The target is a DUF4258 domain-containing protein from the TACK group of archaea, possibly just one domain of it. Its site combines a charged, partly hydrophobic helical surface with a neighbouring loop and an exposed strand.

Target sequence: MRVPPIVTVTRHCLKRVLERAQVYDRIEGLKLVEKVLREGEIVDERGRHLLVKLGKHYIILRRAEEGYLAVSYTIGVVPRGFTERLRGRRFEPGFTIKLARSRR

The binder is a nanobody, starting from: QVQLVESGGGLVQPGGRLRLSCAASGFTSNEYLLQWYRQSPGTERELVAAIVSGFESLDYGDSVKGRFTISRDNAKTTVYLEMNSLKPEDTATYYCSAERSSREYWGRGTQVTVSS

Computed backbone of the complex, before any changes:
Amino acid sequence: MRVPPIVTVTRHCLKRVLERAQVYDRIEGLKLVEKVLREGEIVDERGRHLLVKLGKHYIILRRAEEGYLAVSYTIGVVPRGFTERLRGRRFEPGFTIKLARSRR
Amino acid sequence: QVQLVESGGGLVQPGGRLRLSCAASGFTSNEYLLQWYRQSPGTERELVAAIVSGFESLDYGDSVKGRFTISRDNAKTTVYLEMNSLKPEDTATYYCSAERSSREYWGRGTQVTVSS
């Protein structure tokens, strides 16, 4: 199970979380993203994109030049060819989540 | 009652440095999204930087990226904005904001003036 150590949550991804997971604010949305990334599994990889799954939660990661971006979120069913709608799209970065080690 | 108090603003020359502080009190938890916004006359407020527990800097506007840094006090409810290489276009009222459970709180603002 490969977990990227640092992931930047894009504004689009967080918006999708708020819309689809019915969480109340951006903090709860970020906590859900962190949980999916920390506890979930990479279940598909296509080009620069990884699909991470935890239960019915899916997050799409994109490999960028300076790390990974969480670019989208969905719940339930992931469309075949999940990267097709991402092709050529630019996403504005937001909060960065550190998934590596705890600290002192 | 939630209160946000900004301080550290003032007059500074181009190329100068300032550190803004936002002291937060009255919160029922330590989990708030704390943000710096700024507004110049005739413009809309714009996000400068934000921080939350377990997360660090994000969303610097293009014009402040690399020059401004958000941080927080480890043991306190104080958030800082370090502003370096200040330019006249950074002149604005800087506001501290907090968000939790769809509620938004705002400070009164602190003036930063960058003038040659």

Numbering is sequential along each chain, not by an antibody scheme. On the target, the site spans loop residue D25, helical residues between R26 and E34, and strand residues G94 to K98. All structures and effects here come from computation, with none measured by experiment. Each variant is compared with the baseline, the best design so far, and every substitution is in the binder.

## Variant 1: positions 58 and 99

Q: L58 in CDR2 grazes target F95, and E99 in CDR3 forms a salt bridge with target R26. Does L58→F with E99→W sacrifice binding strength?

A: Yes, predicted strength is sacrificed. No reliable pose emerges. Tryptophan cannot pair with arginine's charge as glutamate does, a plausible cause, though L58→F may contribute.

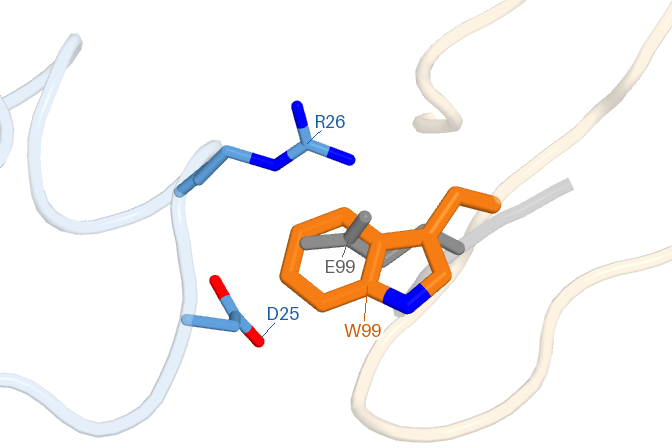
E99→W near target D25 and R26, with the old side chain gray, the new one orange and target residues blue. Only one of the repeated predictions is pictured each time, with dashes for its possible hydrogen bonds; only those that persist from model to model count as bonds in the text.

## Variant 2: CDR2 and position 100

Q: In CDR2, A50 rests on target F95, F55 on target L30 and I97, and L58 grazes F95. In CDR3, R100 pairs with target D25 and E28 and lies against I27. Should A50→M, F55→I, L58→T and R100→Y be considered a gain-of-binding combination?

A: No, it loses predicted binding. The pose is uncertain, and the cost cannot be divided among the substitutions.

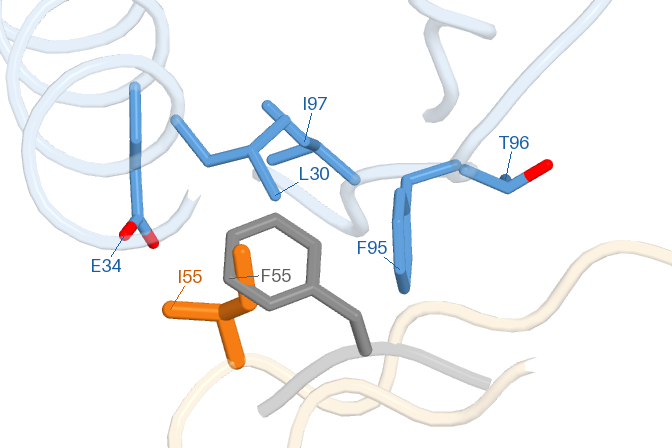
F55→I, laid onto the earlier pose, with target L30, E34, F95, T96 and I97.

## Variant 3: position 100

Q: Besides reaching target D25, E28 and I27, R100 sits near the like-charged target K31. Comment on whether R100→Y alone favours or disfavours binding.

A: It disfavours predicted binding, leaving no dependable pose. Losing the attraction to the acids probably outweighs any relief from repulsion.

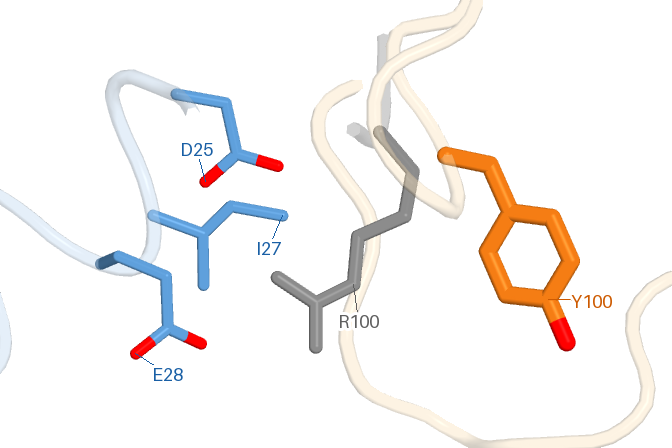
R100→Y beside target D25, I27 and E28.

## Variant 4: positions 31 and 99

Q: Binder E31 in CDR1 forms a salt bridge with target K31, close to the like-charged target E28. E99 pairs with target R26. What is the expected outcome of E31→Y with E99→G?

A: Probably diminished binding. The model finds no convincing pose. Both acids facing the target's positive charges are gone, and either loss could matter.

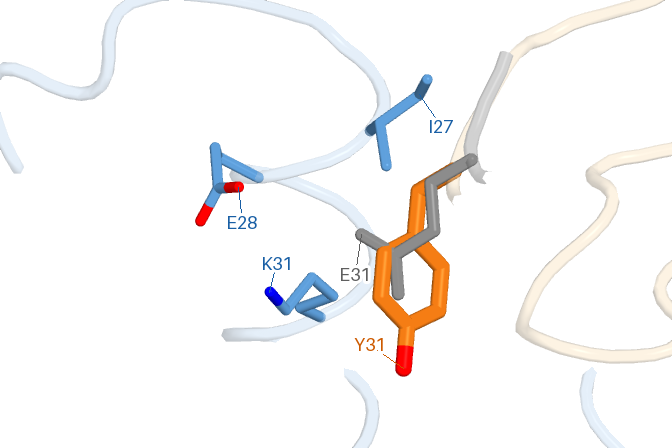
E31→Y beside target I27, E28 and K31.

## Variant 5: position 101

Q: S101 in CDR3 makes a backbone hydrogen bond to target D25. So if I introduce S101→N, does binding go down?

A: No, it holds about steady in the prediction. N101 keeps the bond, which presumably does not need serine's side chain. The baseline stays.

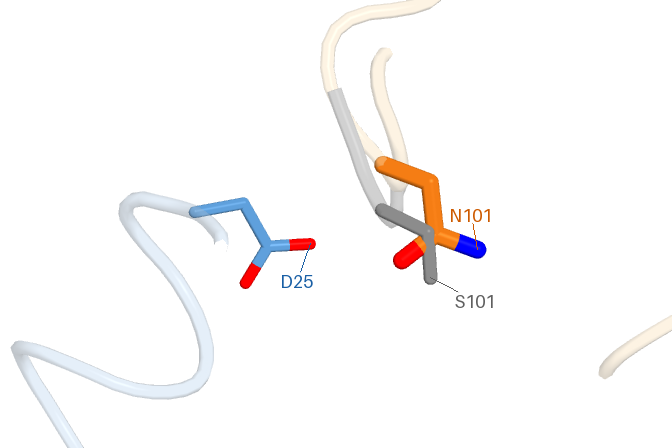
S101→N beside target D25.

## Variant 6: positions 51 and 56

Q: In CDR2, I51 only brushes target F95, and E56 target T96. Does I51→M with E56→T sacrifice binding strength?

A: No, predicted strength is roughly preserved. M51 still brushes F95, while T56 brushes target K98. Such marginal contacts probably contribute little, and neither substitution is kept.

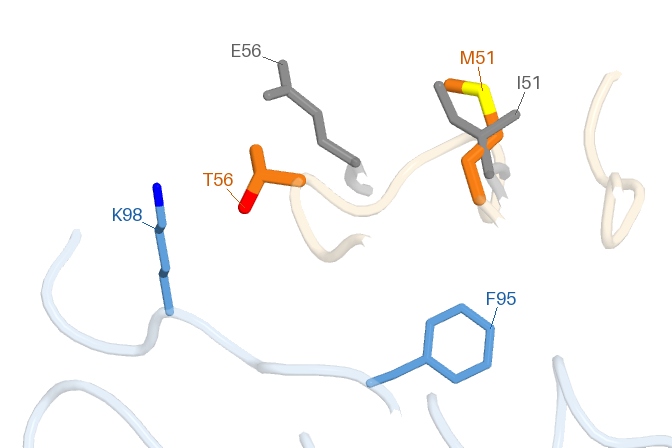
E56→T and I51→M with target F95 and K98, the old binder laid onto the new pose.

## Variant 7: position 57

Q: S57 in CDR2 makes glancing contact with target T96. Should S57→A be considered a gain-of-binding variant?

A: Yes, it gains predicted binding and becomes the baseline. A57 lightly touches target F95, T96 and I97, and binder E56 gains a backbone-to-backbone hydrogen bond with target K98. Dropping the hydroxyl may let CDR2 settle against this partly hydrophobic strand.

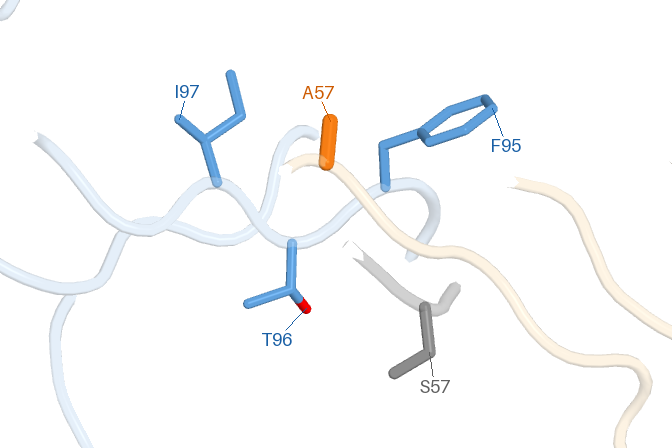
S57→A with target F95, T96 and I97, the old binder laid onto the new pose.

## Variant 8: position 99

Q: E99 still forms its salt bridge with target R26. Comment on whether E99→Y favours or disfavours binding.

A: It disfavours modelled binding. Y99 lies against target D25 instead. Binder L33 and Q35 also lose their hold on R26, and S102 loses its hydrogen bond to target Y24. The glutamate therefore seems to organise a whole group of contacts around the arginine.

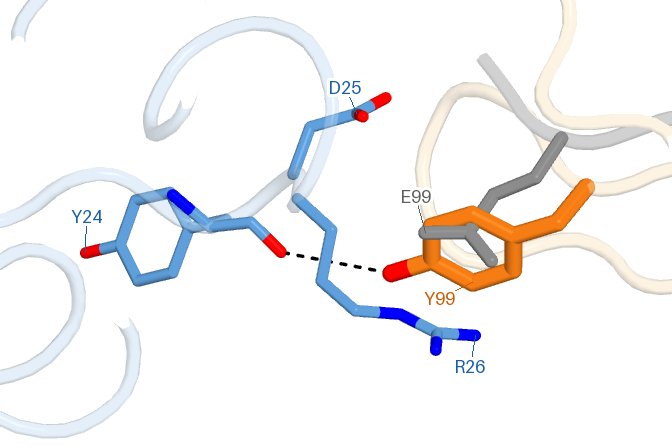
E99→Y beside target Y24, D25 and R26.

## Variant 9: CDR2 and position 99

Q: A50 rests on target F95, S53 has no consistent partner, F55 now lies against target L30 and K31, and E99 pairs with target R26. What is the expected outcome of A50→S, S53→R, F55→Y and E99→R?

A: Probably diminished binding, with no trustworthy pose. R99 would put a positive charge opposite R26, a likely liability, although it is not tested alone.

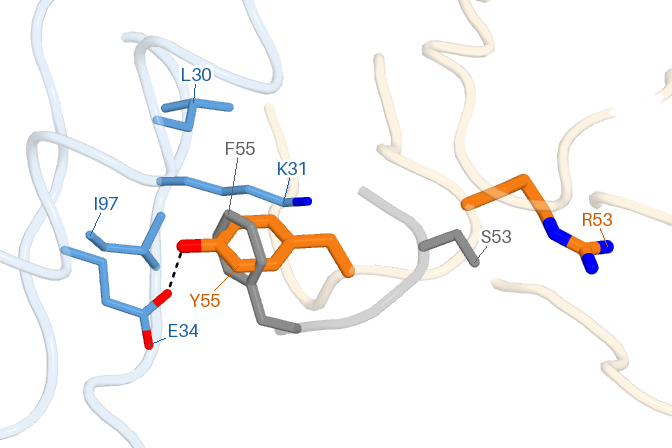
F55→Y and S53→R with target L30, K31, E34 and I97.

## Variant 10: across the CDRs

Q: Y32 in CDR1 grazes target I27, F55 covers target L30 and K31, R100 pairs with target D25 and E28, and S102 hydrogen-bonds to the backbone of target Y24. So if I introduce Y32→W, F55→G, R100→S and S102→P, does binding go down?

A: Yes, the prediction drops sharply, and the pose is unresolved. Stripping away an aromatic ring and a charge while constraining CDR3 with proline offers several possible causes.

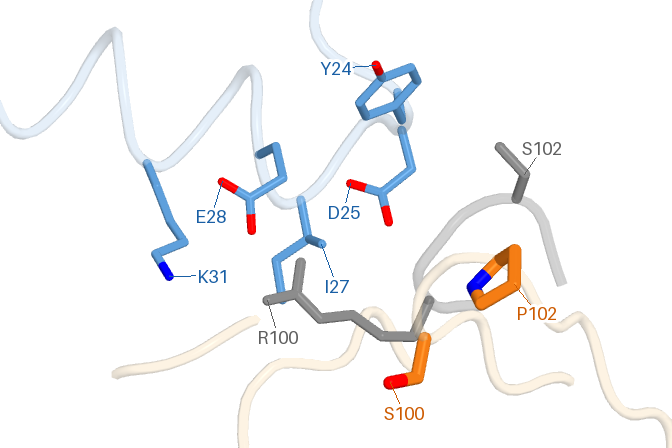
R100→S and S102→P, laid onto the earlier pose, with target Y24, D25, I27, E28 and K31.

## Variant 11: positions 33, 35, 58 and 101

Q: In CDR1, L33 presses against target R26 and F95, and Q35 hydrogen-bonds to R26. L58 and S101 make backbone hydrogen bonds to target T96 and D25, respectively. Does combining L33→T, Q35→E, L58→T and S101→P sacrifice binding strength?

A: Yes, a great deal of predicted strength. No pose is well supported. Threonine offers less hydrophobic surface than leucine, and proline has no backbone NH to donate, but no single cause is established.

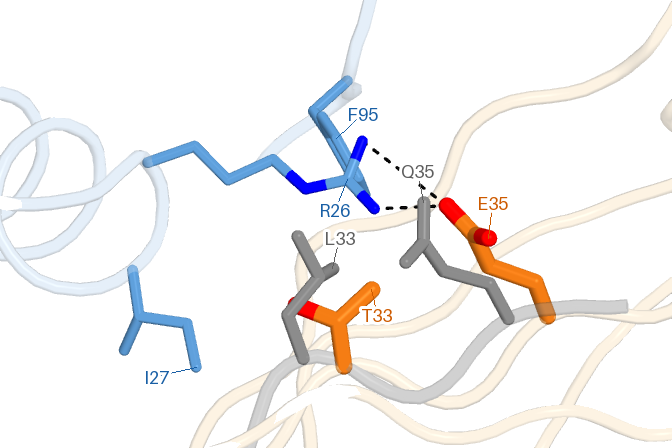
L33→T and Q35→E beside target R26, I27 and F95.

## Variant 12: position 55

Q: F55 lies against target L30 and K31. Should F55→W be considered a gain-of-binding variant?

A: No, predicted binding is about neutral, so F55 stays. W55 covers the same residues, but binder E56 loses its packing and backbone bond with target K98. The larger ring apparently fits without a net benefit.

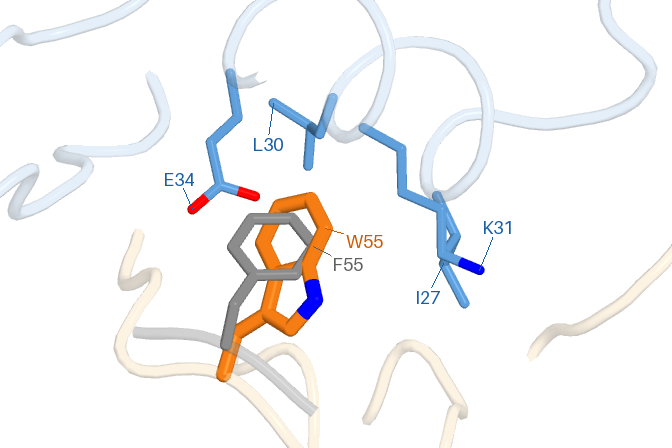
F55→W beside target I27, L30, K31 and E34.

## Variant 13: positions 101 and 102

Q: S101 makes its backbone hydrogen bond to target D25, and S102 bonds to the backbone of target Y24. Comment on whether S101→Y with S102→G favours or disfavours binding.

A: It favours predicted binding, and both substitutions enter the baseline. Y101 keeps the D25 bond, while G102 has no lasting contact. The contacts do not explain the gain.

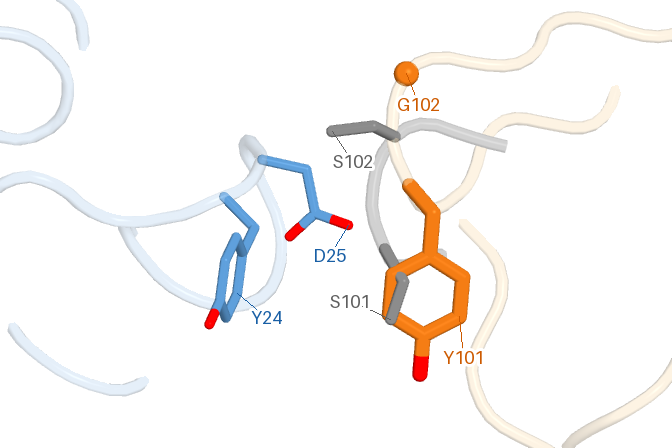
S101→Y and S102→G beside target Y24 and D25.

## Variant 14: positions 31, 33, 54 and 101

Q: E31 pairs with target K31, and L33 contacts target R26, I27 and F95. G54 in CDR2 has no regular partner, and Y101 bonds through its backbone to target D25. What is the expected outcome of E31→D, L33→I, G54→V and Y101→K?

A: Probably improved binding, and all four are carried forward. D31, I33 and K101 retain their predecessors' contacts. V54 now packs against target K31, and binder F55 and A57 against target I97. This added packing may outweigh the losses: binder R100 gives up its D25 salt bridge and I27 packing, and D59 its salt bridge with target R11. No substitution can claim the credit alone.

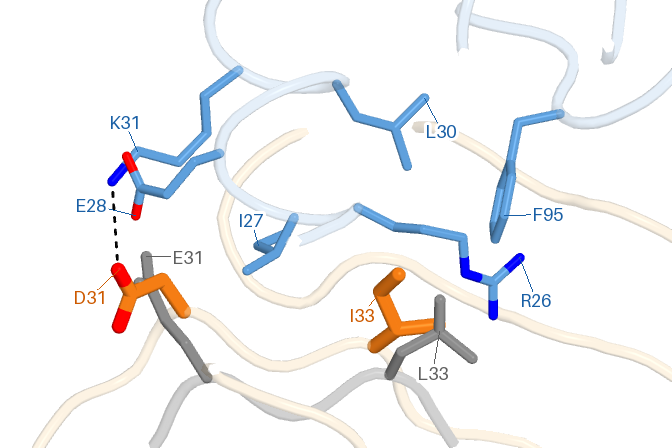
L33→I and E31→D with target R26, I27, E28, L30, K31 and F95.

## Variant 15: positions 35 and 99

Q: Q35 hydrogen-bonds to target R26, while E99 both lies against it and pairs with its charge. So if I introduce Q35→K and E99→D, does binding go down?

A: Yes, predicted binding falls steeply. K35 brings a like charge near R26, and the shorter D99 hardly reaches it. I33 loses R26 too, and K101 loses its bond to target D25. New contacts, D31 with target I27 and E56 with target K98's charge, do not compensate. Repulsion and lost reach probably both contribute.

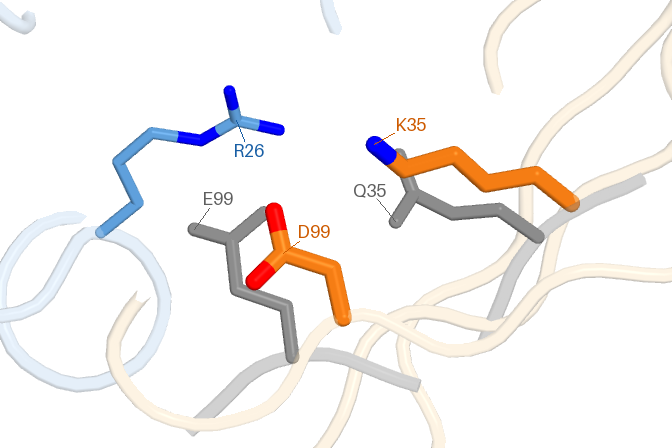
E99→D and Q35→K beside target R26.

## Variant 16: CDR2 and CDR3

Q: I51 brushes target F95, and V52 rests on target I27 and F95. R100 now only skims target D25 and I27, while K101 keeps its backbone bond to D25. Does combining I51→V, V52→I, R100→A and K101→F sacrifice binding strength?

A: Yes, modelled strength is sacrificed. V51 still brushes F95, I52 trades F95 for target L30, A100 has no stable contact, and F101 merely grazes D25. Salt bridges appear from E56 to target K98 and D59 to target R11, but apparently cannot offset the loosened hold on F95 and D25.

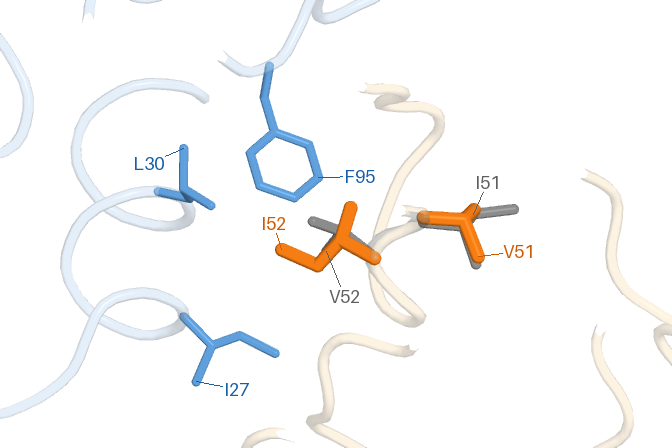
V52→I and I51→V with target I27, L30 and F95.

## Variant 17: positions 33 and 55

Q: I33 contacts target R26, I27 and F95, and F55 spans target L30, K31, E34 and I97. Should I33→V with F55→Y be considered a gain-of-binding variant?

A: No, it loses predicted binding by a wide margin. V33 no longer reaches F95, and Y55 leaves L30 and I97. Binder D31 and V54 lose their hold on target K31, and E56 its backbone bond to target K98. A shorter side chain and an added hydroxyl may both weaken the hydrophobic fit, but their effects are not separated.

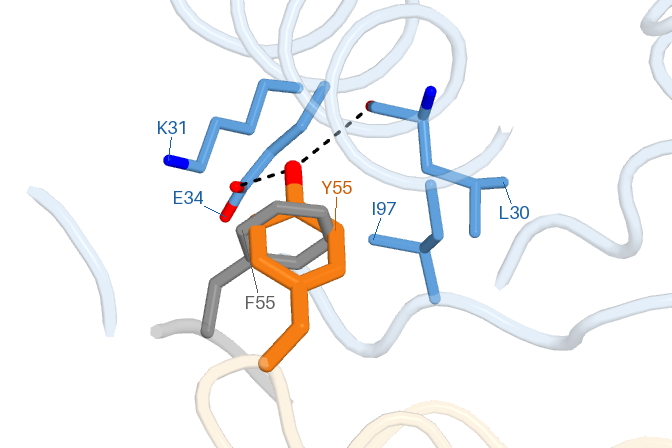
F55→Y beside target L30, K31, E34 and I97.

## The resulting design

The best design overall is variant 14, carrying E31→D, L33→I, G54→V, S57→A, S101→K and S102→G relative to the start. It is predicted to bind far better than the starting design, with moderate confidence in the interface.

Final sequence: QVQLVESGGGLVQPGGRLRLSCAASGFTSNDYILQWYRQSPGTERELVAAIVSVFEALDYGDSVKGRFTISRDNAKTTVYLEMNSLKPEDTATYYCSAERKGREYWGRGTQVTVSS

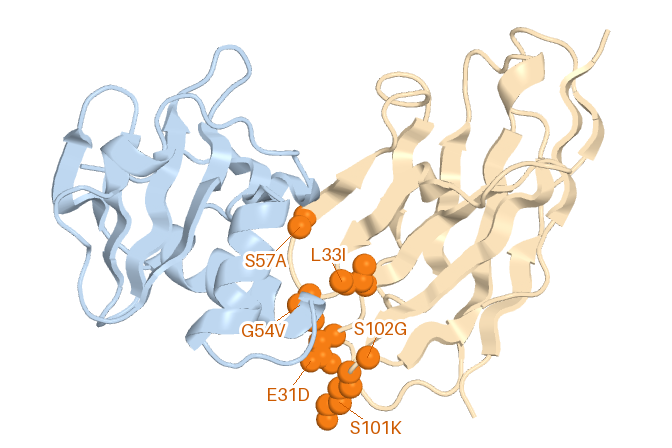
The final complex, with the target pale blue, the binder pale orange and side chains that differ from the start as orange spheres.

The predictions favour surrounding target R26 with a full-length glutamate at binder position 99, a hydrogen-bonding glutamine at 35, and leucine or isoleucine at 33. They also favour hydrophobic cover for target I27, L30, F95 and I97, supplied by binder I33, A50, V52, A57 and phenylalanine at 55, where tryptophan is tolerated. Target K31 suits an acid at binder position 31, with V54 packed alongside.

Backbone hydrogen bonds complete the modelled interface: binder 56 and 58 to target K98 and T96, and binder 101 to target D25. Alanine is preferred over serine at 57, while 101 accepts varied side chains, with glycine next to it in the best design.

The predictions argue against replacing E99, putting positive charge near target R26, or swapping R100 for tyrosine. Shrinking position 33, adding a hydroxyl at 55 and placing proline in CDR3 also look unfavourable, though the evidence for these comes only from combined substitutions.